Side-chain replacements in a minibinder for ribonuclease P protein component 4

An arginine projects from a helix of archaeal ribonuclease P protein component 4, the target, on a surface where leucines and tyrosines lie among many positive charges. The binder is a 78-residue miniprotein. All structures and binding effects described here are computed rather than measured.

Target sequence: MEKTSGGHKKIERKRKPSGQREIAGQRINELFALAEKEFSSEPELSNRYVSLAIRISQKYKVKIPSELKRRFCKGCHSYLVPGKNLRVRLQNSHLVYYCLSCKEIMRFPYIREQKQKRSERKL

Starting binder sequence: MEEELIEAFAEKFEEYGYDARDDIEVIMVEIINNHPEFKKLLTDENIDYLADVFEKYGKDMSESEIKKILRDFLKLIQ

Backbone model:
């Protein structure tokens, strides 16, 4: 079968057609799952997976879902685990994430996580 | 086992392209996830080697040519 598409194909290297963004999105999700899996035993490998996911996101123009953006430090790209390398505080209706490795600060709206980060003193 | 690794690499390279270091690294990570015994192969040196080799050939490679490169790579690092 002739590659038929006369459309375009002046690519010297193998380039895959449509679906590259969808595949990249799946790979980003898998990399974060692997980063979580490896954090306890191999934190440097965990960070490597996060960095790779970020580069894939940039290469293929696929946004990292906001829930996954909370799992790494925007400053040093370390995978973040509360109580290990991440400190979480509630401040002015925001969750404030402090990366203990590079001291980067990230703030997220509290409302979506109210069931999870409710004031401890009400109970 | 090595043959299964070579088959998986060749299939993924044809599917996604392999002209960027990051694509080679992702493929390696996917394979290691299914074959943890190969985890030690995930090094910058090995990824750079494969990236350089595939860049140098840079052309339409058949699946068998890709597999030959991977077999030679595995022999080299043993």
């Amino acid at each position: 079968m002739e590659k038929t598409s006369g459309g375009h194909k002046k690519i010297e290297r193998k380039r895959k057609p449509s679906g590259q963004r969808e595949i990249a999105g799946q790979r980003i999700n898998e990399l974060f799952a692997l980063a979580e899996k490896e954090f306890s035993s191999e934190p440097e490998l965990s960070n490597r997976y996060v960095s790779l996911a970020i580069r894939i996101s940039q290469k293929y123009k696929v946004k990292i879902p906001s829930e996954l953006k909370r799992r790494f430090c925007k400053g040093c790209h370390s995978y973040l685990v509360p109580g290990k390398n991440l400190r979480v505080r509630l401040q002015n209706s925001h969750l404030v994430y402090y990366c203990l490795s590079c001291k980067e600060i990230m703030r997220f709206p509290y409302i979506r996580e109210q069931k999870q980060k409710r004031s401890e003193r009400k109970l | 086992m090595e043959e299964e690794l070579i088959e998986a690499f060749a299939e993924k390279f044809e599917e996604y392209g392999y002209d960027a270091r990051d694509d080679i690294e992702v493929i390696m990570v996917e394979i290691i996830n299914n074959h943890p015994e190969f985890k030690k192969l995930l090094t910058d040196e090995n990824i750079d080697y494969l990236a350089d080799v595939f860049e140098k050939y840079g052309k339409d490679m058949s699946e068998s040519e890709i597999k030959k490169i991977l077999r030679d790579f595995l022999k080299l690092i043993q």

That arginine is the target's Arg27, and it faces the binder's second helix. Each design makes replacements in the parent sequence, meaning the best binder so far, and only a design that improves on it is carried forward.

1. The binder's Asp44 forms a salt bridge with target Arg48, which its Ile47 only grazes. If aspartate 44 to leucine and isoleucine 47 to phenylalanine go in, is the complex more or less stable? Prediction: Less stable. No reliable bound arrangement emerges. Trading a charge partner for hydrophobic bulk may suit the arginine poorly, though either replacement could be responsible.

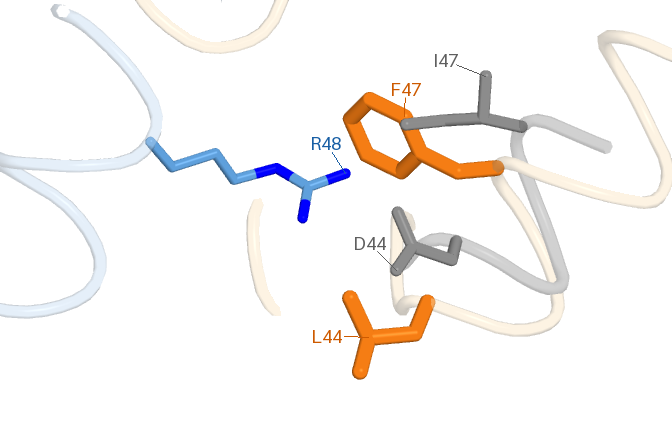
Aspartate 44 to leucine and isoleucine 47 to phenylalanine, overlaid on the parent's pose near target Arg48, with old side chains gray, new ones orange and target residues blue. Here and below, any dashes link polar atoms that lie close in one sampled model; some don't hold up in repeat predictions, and the text doesn't count them.

2. The binder's Arg21 sits near the like charges of target Arg48 and Arg55, while its Lys39 pairs with target Glu38 and Glu42 and rests on Leu45. Tighter or looser binding after arginine 21 to glutamate and lysine 39 to aspartate? Prediction: Much looser. The binder finds no clear placement. Repulsion between Asp39 and the target's glutamates may outweigh any relief at position 21.

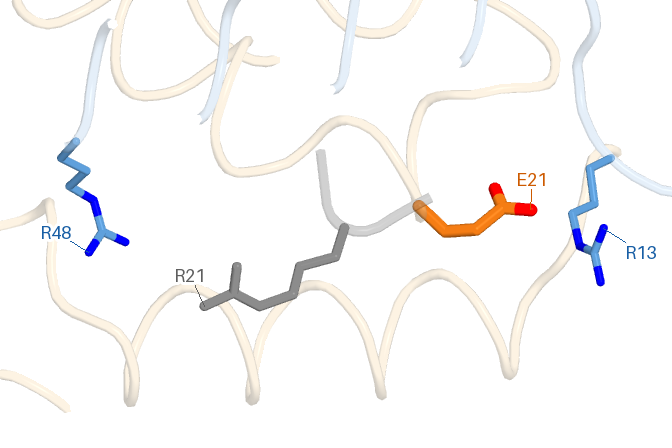
Arginine 21 to glutamate, overlaid on the parent's pose, with target Arg13 and Arg48.

3. Next to the binder's Arg21, Asp22 lies against target Leu52 and pairs with Arg55; binder Asp44 pairs with target Arg48. If we swap in arginine 21 to tyrosine, aspartate 22 to leucine and aspartate 44 to arginine, does the binder hold on any differently? Prediction: Yes, it loses much of its hold. Its contacts are uncertain, but removing acids that face arginines probably spoils the charge match.

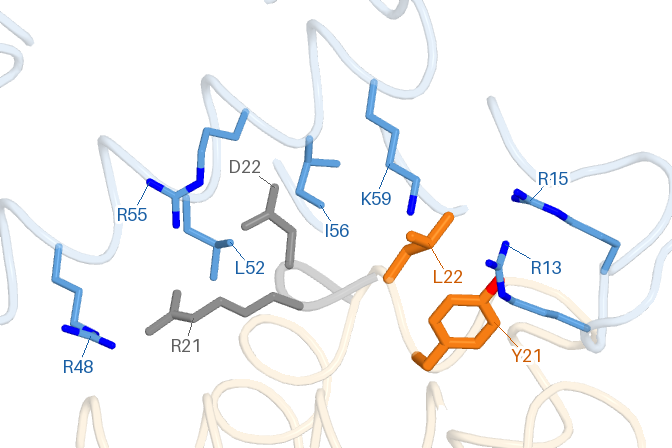
Aspartate 22 to leucine and arginine 21 to tyrosine on the parent's pose, with target residues including Arg48, Leu52 and Arg55.

4. The binder's Glu30 bridges to target Arg27 but also lies near the target's own Glu30, while binder Met61, in a strand, has no lasting contact. Are glutamate 30 to phenylalanine and methionine 61 to valine neutral for binding? Prediction: No, together they are beneficial, and this becomes the parent sequence. Neither new residue touches the target steadily, but the binder shifts. Its Asp23 switches salt bridges from target Lys59 to Arg27, its Asn33 hydrogen-bonds to target Lys37, and its Leu42 meets target Arg48. Relief of acid-to-acid repulsion may permit the move.

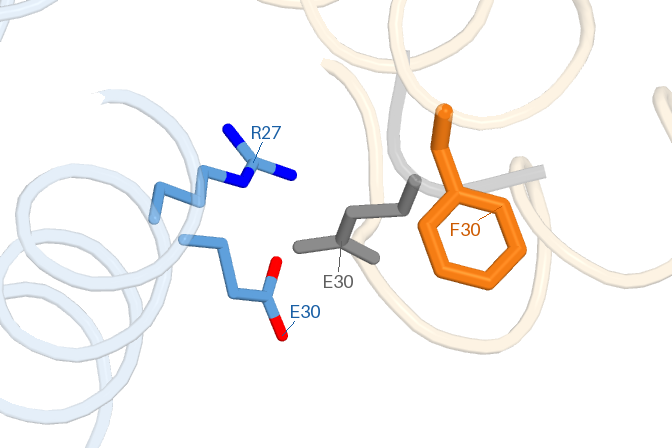
Glutamate 30 to phenylalanine, with target Arg27 and Glu30.

5. The binder's Asp44 still pairs with target Arg48, and its loop residue Lys59 leans on target Arg15. Does the variant with aspartate 44 to asparagine and lysine 59 to glutamate lose affinity? Prediction: Yes, much affinity is lost. Without a dependable model of the complex, contacts cannot explain the loss or assign it to either replacement.

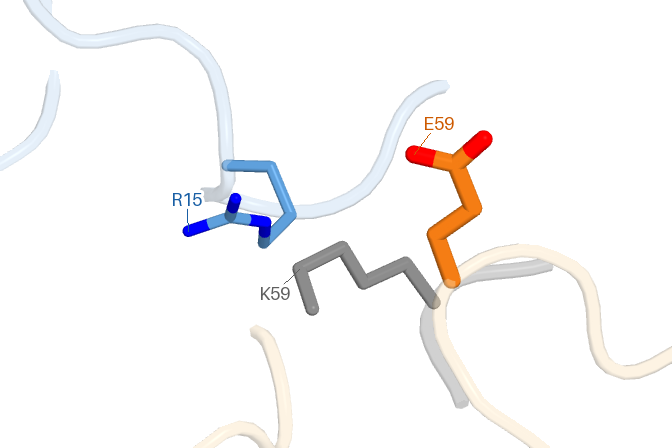
Lysine 59 to glutamate, overlaid on the parent's pose, with target Arg15.

6. The binder's Glu25 bridges target Arg48 and Arg55 and lies on Leu52; its Leu42 and Asp44 also contact that Arg48. With glutamate 25 to tyrosine, leucine 42 to aspartate and aspartate 44 to glutamate, is the complex more or less stable? Prediction: Far less stable. No convincing docking results. A neutral ring cannot reproduce the glutamate's salt bridges, and losing the leucine's packing may add to the cost.

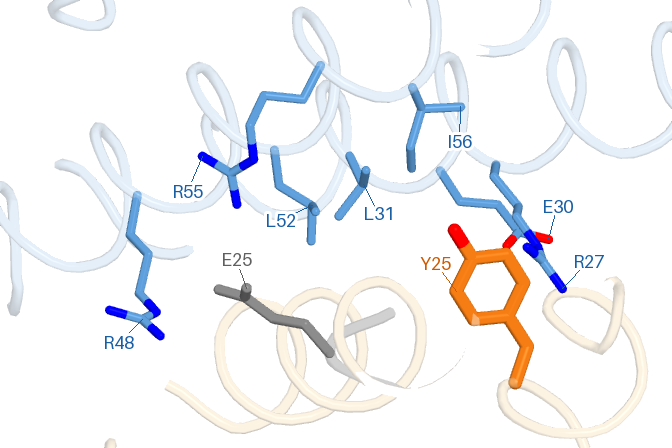
Glutamate 25 to tyrosine on the parent's pose, with target residues including Arg48, Leu52 and Arg55.

7. Glu15, in the binder's first helix, has no regular partner, and its loop residue Tyr18 just brushes target Arg15. Tighter or looser binding after glutamate 15 to lysine and tyrosine 18 to alanine? Prediction: Tighter, and both replacements join the parent sequence. The binder repositions, yet neither new residue keeps a contact, so the cause is unclear. A smaller side chain might let the loop settle more comfortably.

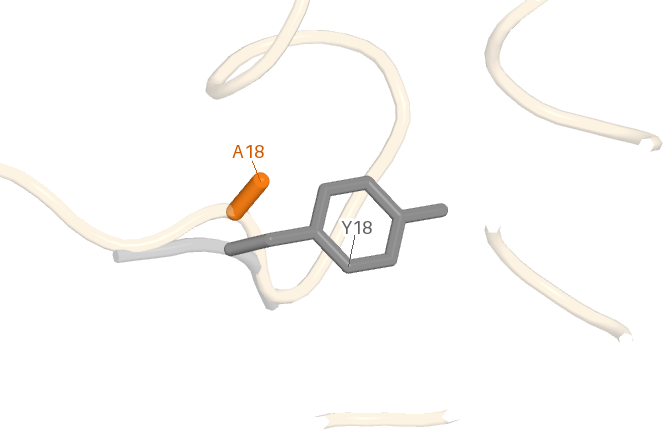
Tyrosine 18 to alanine, with the old binder overlaid on the new pose and no target residue near enough to draw.

8. The binder's Tyr16 lightly touches target Ile23 and Arg27, while its Glu25 still spans target Arg48 and Arg55. If we swap in tyrosine 16 to phenylalanine and glutamate 25 to threonine, does the binder's grip change? Prediction: Yes, it weakens greatly. No trustworthy placement remains. Threonine is probably too short and too neutral to link the arginines, although the missing tyrosine hydroxyl could also matter.

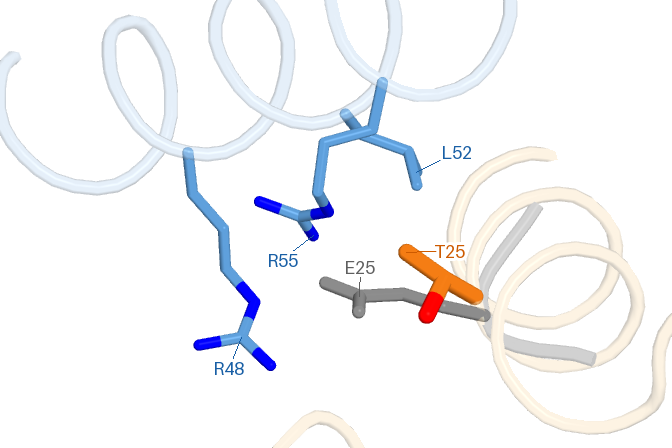
Glutamate 25 to threonine on the parent's pose, with target Arg48, Leu52 and Arg55.

9. Neither Glu14 in the binder's first helix nor Ser62 in its strand consistently reaches the target. Are glutamate 14 to alanine and serine 62 to threonine neutral as far as binding goes? Prediction: No, the pair is detrimental. The new residues also lack steady contacts, but binder Asp23 loses its salt bridge to target Arg27, suggesting an indirect effect.

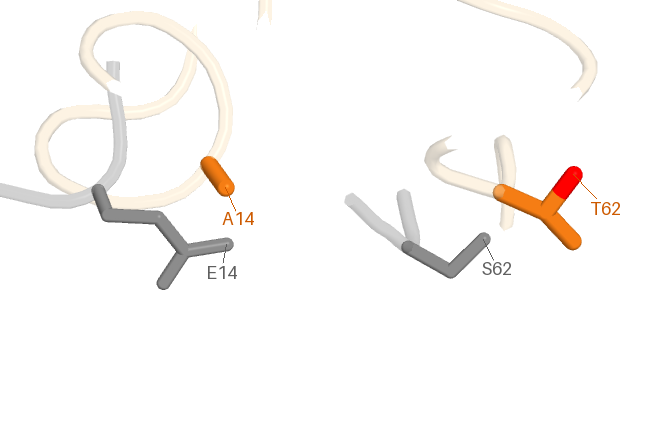
Glutamate 14 to alanine and serine 62 to threonine, with no target residue near enough to draw.

10. In the binder's second helix, Val26 nestles against target Arg27, Leu52 and Ile56, and Ile31 has no stable contact; in its fourth, Asp44 pairs with target Arg48. Does the variant with valine 26 to serine, isoleucine 31 to alanine and aspartate 44 to asparagine lose affinity? Prediction: No, it gains a great deal and becomes the parent sequence. Ser26 hydrogen-bonds to target Arg27 and Asn44 to target Arg48, while Ala31 remains unengaged. The binder shifts, pressing its Asp23 against target Arg27 and Tyr60 and its Val29 against target Leu31. A small polar serine may let the helix seat more closely, but no replacement is tested alone. Asn44 also appears in design 5, so its effect cannot be read from either result.

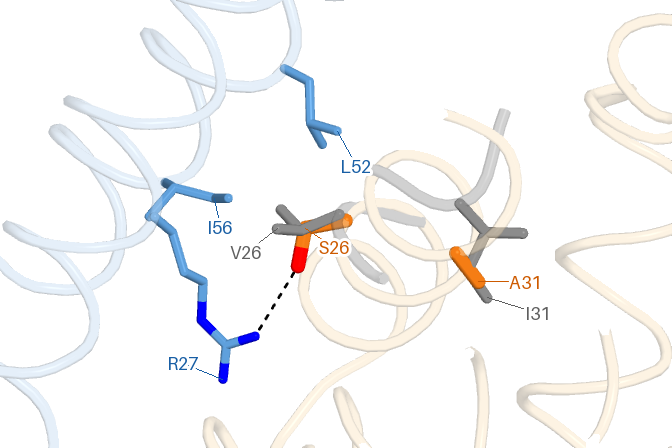
Valine 26 to serine and isoleucine 31 to alanine, with the old binder on the new pose beside target Arg27, Leu52 and Ile56.

11. The binder's Asp22 and Glu25 both touch target Leu52 and pair with Arg55, and Glu25 also reaches target Arg48. If aspartate 22 to serine and glutamate 25 to asparagine go in, is the complex more or less stable? Prediction: Much less stable. The binding geometry becomes uncertain. Polarity alone seems a poor substitute for negative charge here.

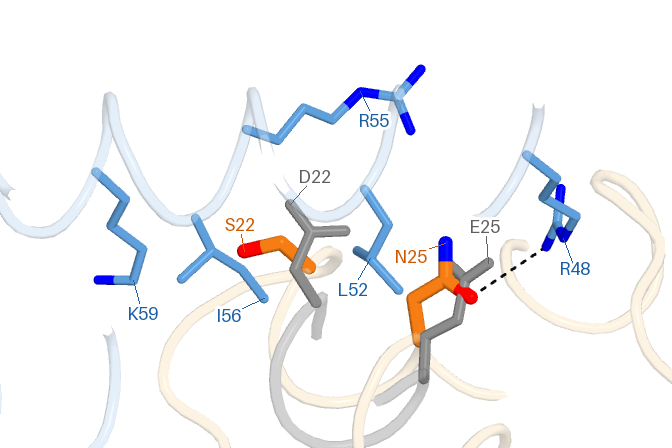
Glutamate 25 to asparagine and aspartate 22 to serine, with target residues including Arg48, Leu52 and Arg55.

12. The binder's Phe13 rests on target Arg13 and its Ala20 on target Lys59. Its Glu14 now pairs with target Lys9, touches Ile11 and makes a backbone hydrogen bond with Arg15. Tighter or looser after phenylalanine 13 to isoleucine, glutamate 14 to alanine and alanine 20 to serine? Prediction: Far looser. Ser20 hydrogen-bonds to target Lys59, but positions 13 and 14 disengage. Binder Ser26 loses its bond to target Arg27, and binder Asp23 and Leu42 lose packing on target Tyr60 and Arg48, respectively. Releasing the first helix may unsettle the wider interface.

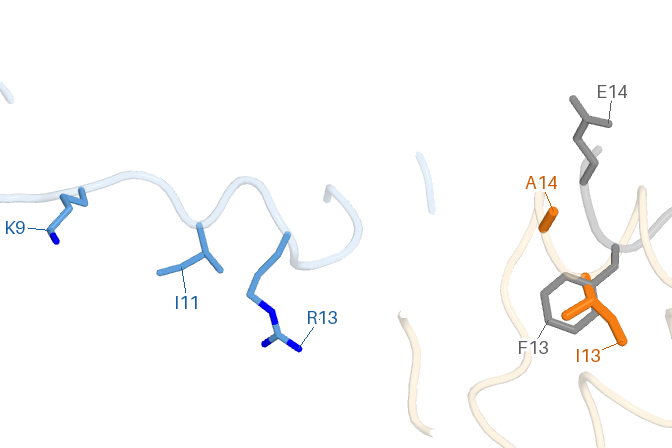
Glutamate 14 to alanine and phenylalanine 13 to isoleucine, with target Lys9, Ile11 and Arg13.

13. The binder's loop residue Leu42 lies against target Arg48 and Tyr49, and its Asn44 hydrogen-bonds to that arginine. If we swap in leucine 42 to glutamine and asparagine 44 to glutamate, does the binder hold on differently? Prediction: Yes, far more weakly. Gln42 hydrogen-bonds with both target residues, and Glu44 forms a salt bridge with the arginine. However, the binder moves, lifting its Val29 off target Leu31 and its Lys39 off target Leu45. The new polar contacts apparently fail to repay the lost packing.

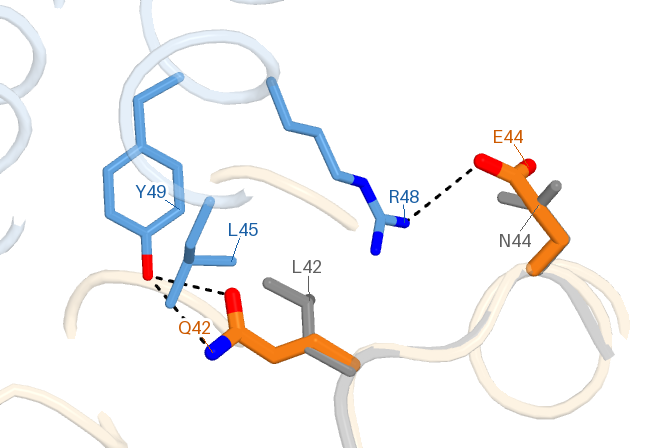
Leucine 42 to glutamine and asparagine 44 to glutamate, with the old binder on the new pose beside target Leu45, Arg48 and Tyr49.

14. The binder's Leu42 again starts against target Arg48 and Tyr49, while Glu65, in its fifth helix, skims target Lys10. Are leucine 42 to phenylalanine and glutamate 65 to proline neutral for binding? Prediction: No, they are strongly detrimental together. In a shifted pose, Phe42 adds contact with target Leu45, binder Tyr16 hydrogen-bonds to target Glu30, and Pro65 has no steady partner. These contacts do not explain the loss; the ring's bulk or a proline in the helix might.

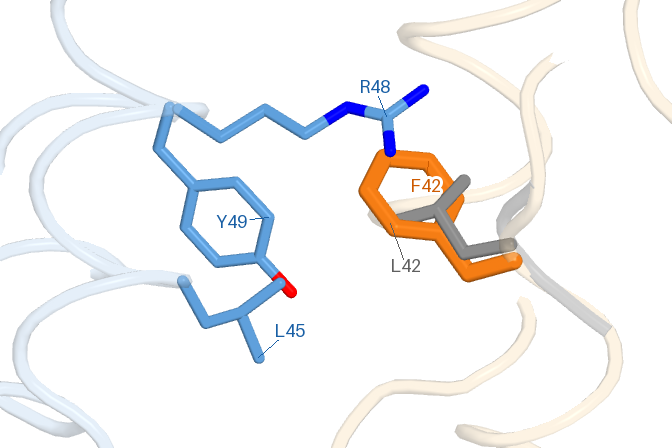
Leucine 42 to phenylalanine, with the old binder on the new pose beside target Leu45, Arg48 and Tyr49.

15. The binder's Lys15 grazes target Arg15, and its loop residue Tyr57 has a backbone hydrogen bond with target Arg13. Does the variant with lysine 15 to serine and tyrosine 57 to glutamine lose affinity? Prediction: Yes, a great deal. No well-defined complex emerges. Glutamine could in principle keep a backbone bond, so the cause may lie in the shape of the loop or first helix.

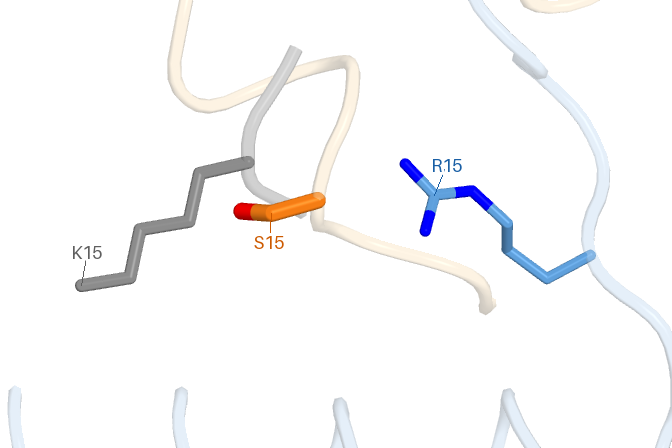
Lysine 15 to serine, overlaid on the parent's pose, with target Arg15.

16. The binder's Ser26 hydrogen-bonds to target Arg27, its Ile27 brushes the same arginine, and its Ser62 skims target Lys9 and Lys10. With serine 26 to glutamate, isoleucine 27 to valine and serine 62 to threonine, is the complex more or less stable? Prediction: Far less stable. Glu26 pairs with target Arg27 and touches Leu52 and Ile56, while Val27 and Thr62 make no lasting contact. The binder shifts, gaining a salt bridge from its Asp23 to target Lys59 but losing hydrogen bonds from its Tyr16 and Gly17 to target Arg27 and from its Asp19 to target Gln20. The longer glutamate may draw the arginine away from its backbone partners.

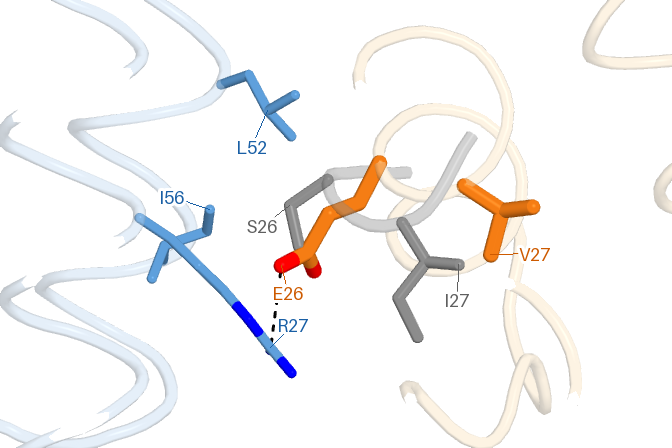
Serine 26 to glutamate and isoleucine 27 to valine, with target Arg27, Leu52 and Ile56.

17. The binder's loop residue Ala20 touches target Lys59, while its Ala10 and Asn34 have no consistent partners. Tighter or looser after alanine 10 to isoleucine, alanine 20 to serine and asparagine 34 to aspartate? Prediction: Looser. Of the new residues, only Ser20 engages, hydrogen-bonding to that lysine. As the binder moves, its Asp23 and Asp48 gain salt bridges with target Lys59 and Arg48, respectively. Its Tyr16, Gly17 and Asp19 lose the same hydrogen bonds as in design 16, which plausibly outweighs those gains.

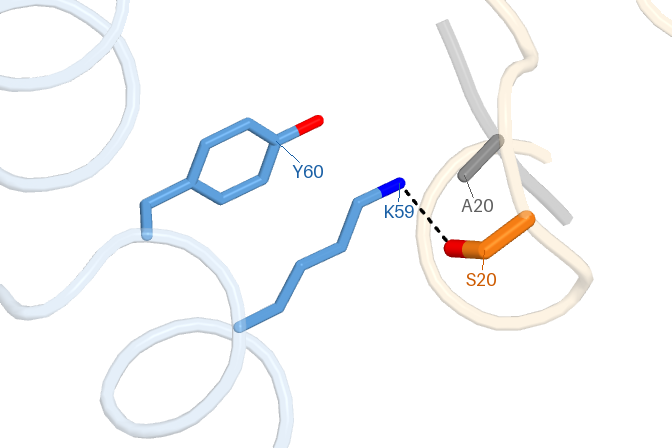
Alanine 20 to serine, with target Lys59 and Tyr60.

The best binder overall is design 10, which also carries the replacements from designs 4 and 7. It is predicted to bind far better than the starting sequence, with a confidently modelled interface.

Final binder sequence: MEEELIEAFAEKFEKYGADARDDIESIMVFAINNHPEFKKLLTNENIDYLADVFEKYGKDVSESEIKKILRDFLKLIQ

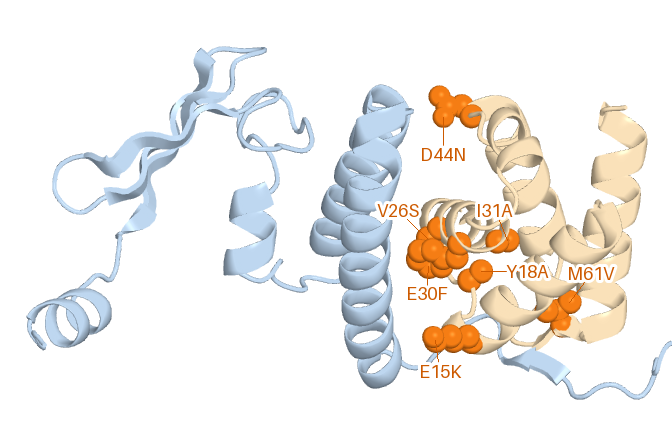
The whole final complex, with the target pale blue, the binder pale orange and side chains that differ from the start as orange spheres.

What does this target want from a binder? The predictions favor a second helix with acids at positions 22 and 25, facing target Arg55 and Arg48. They also favor surrounding target Arg27 with an aspartate at binder position 23, a small polar serine at 26 and the backbone of residues 16 and 17. Hydrophobic side chains suit positions 29 and 30: in the final model, Val29 meets target Leu31 and Tyr49, and Phe30 has come to lie against target Arg27, Glu30, Leu31 and Leu34.

Around this core, the favored binder has lysine at 39 for target Glu38, leucine at 42 for target Arg48 and Tyr49, and asparagine at 44 for that same arginine. Its Phe13, Glu14 and Glu55, with backbone groups from residues 57 to 61, hold the target's stretch from Lys9 to Arg15.

Since every design combines replacements, single-position lessons remain inferences. The predictions argue against removing the acids at 22 and 25, reversing the charge at 39, making position 42 polar or bulkier, and adding salt bridges at the expense of existing packing or the backbone hydrogen bonds around target Arg27.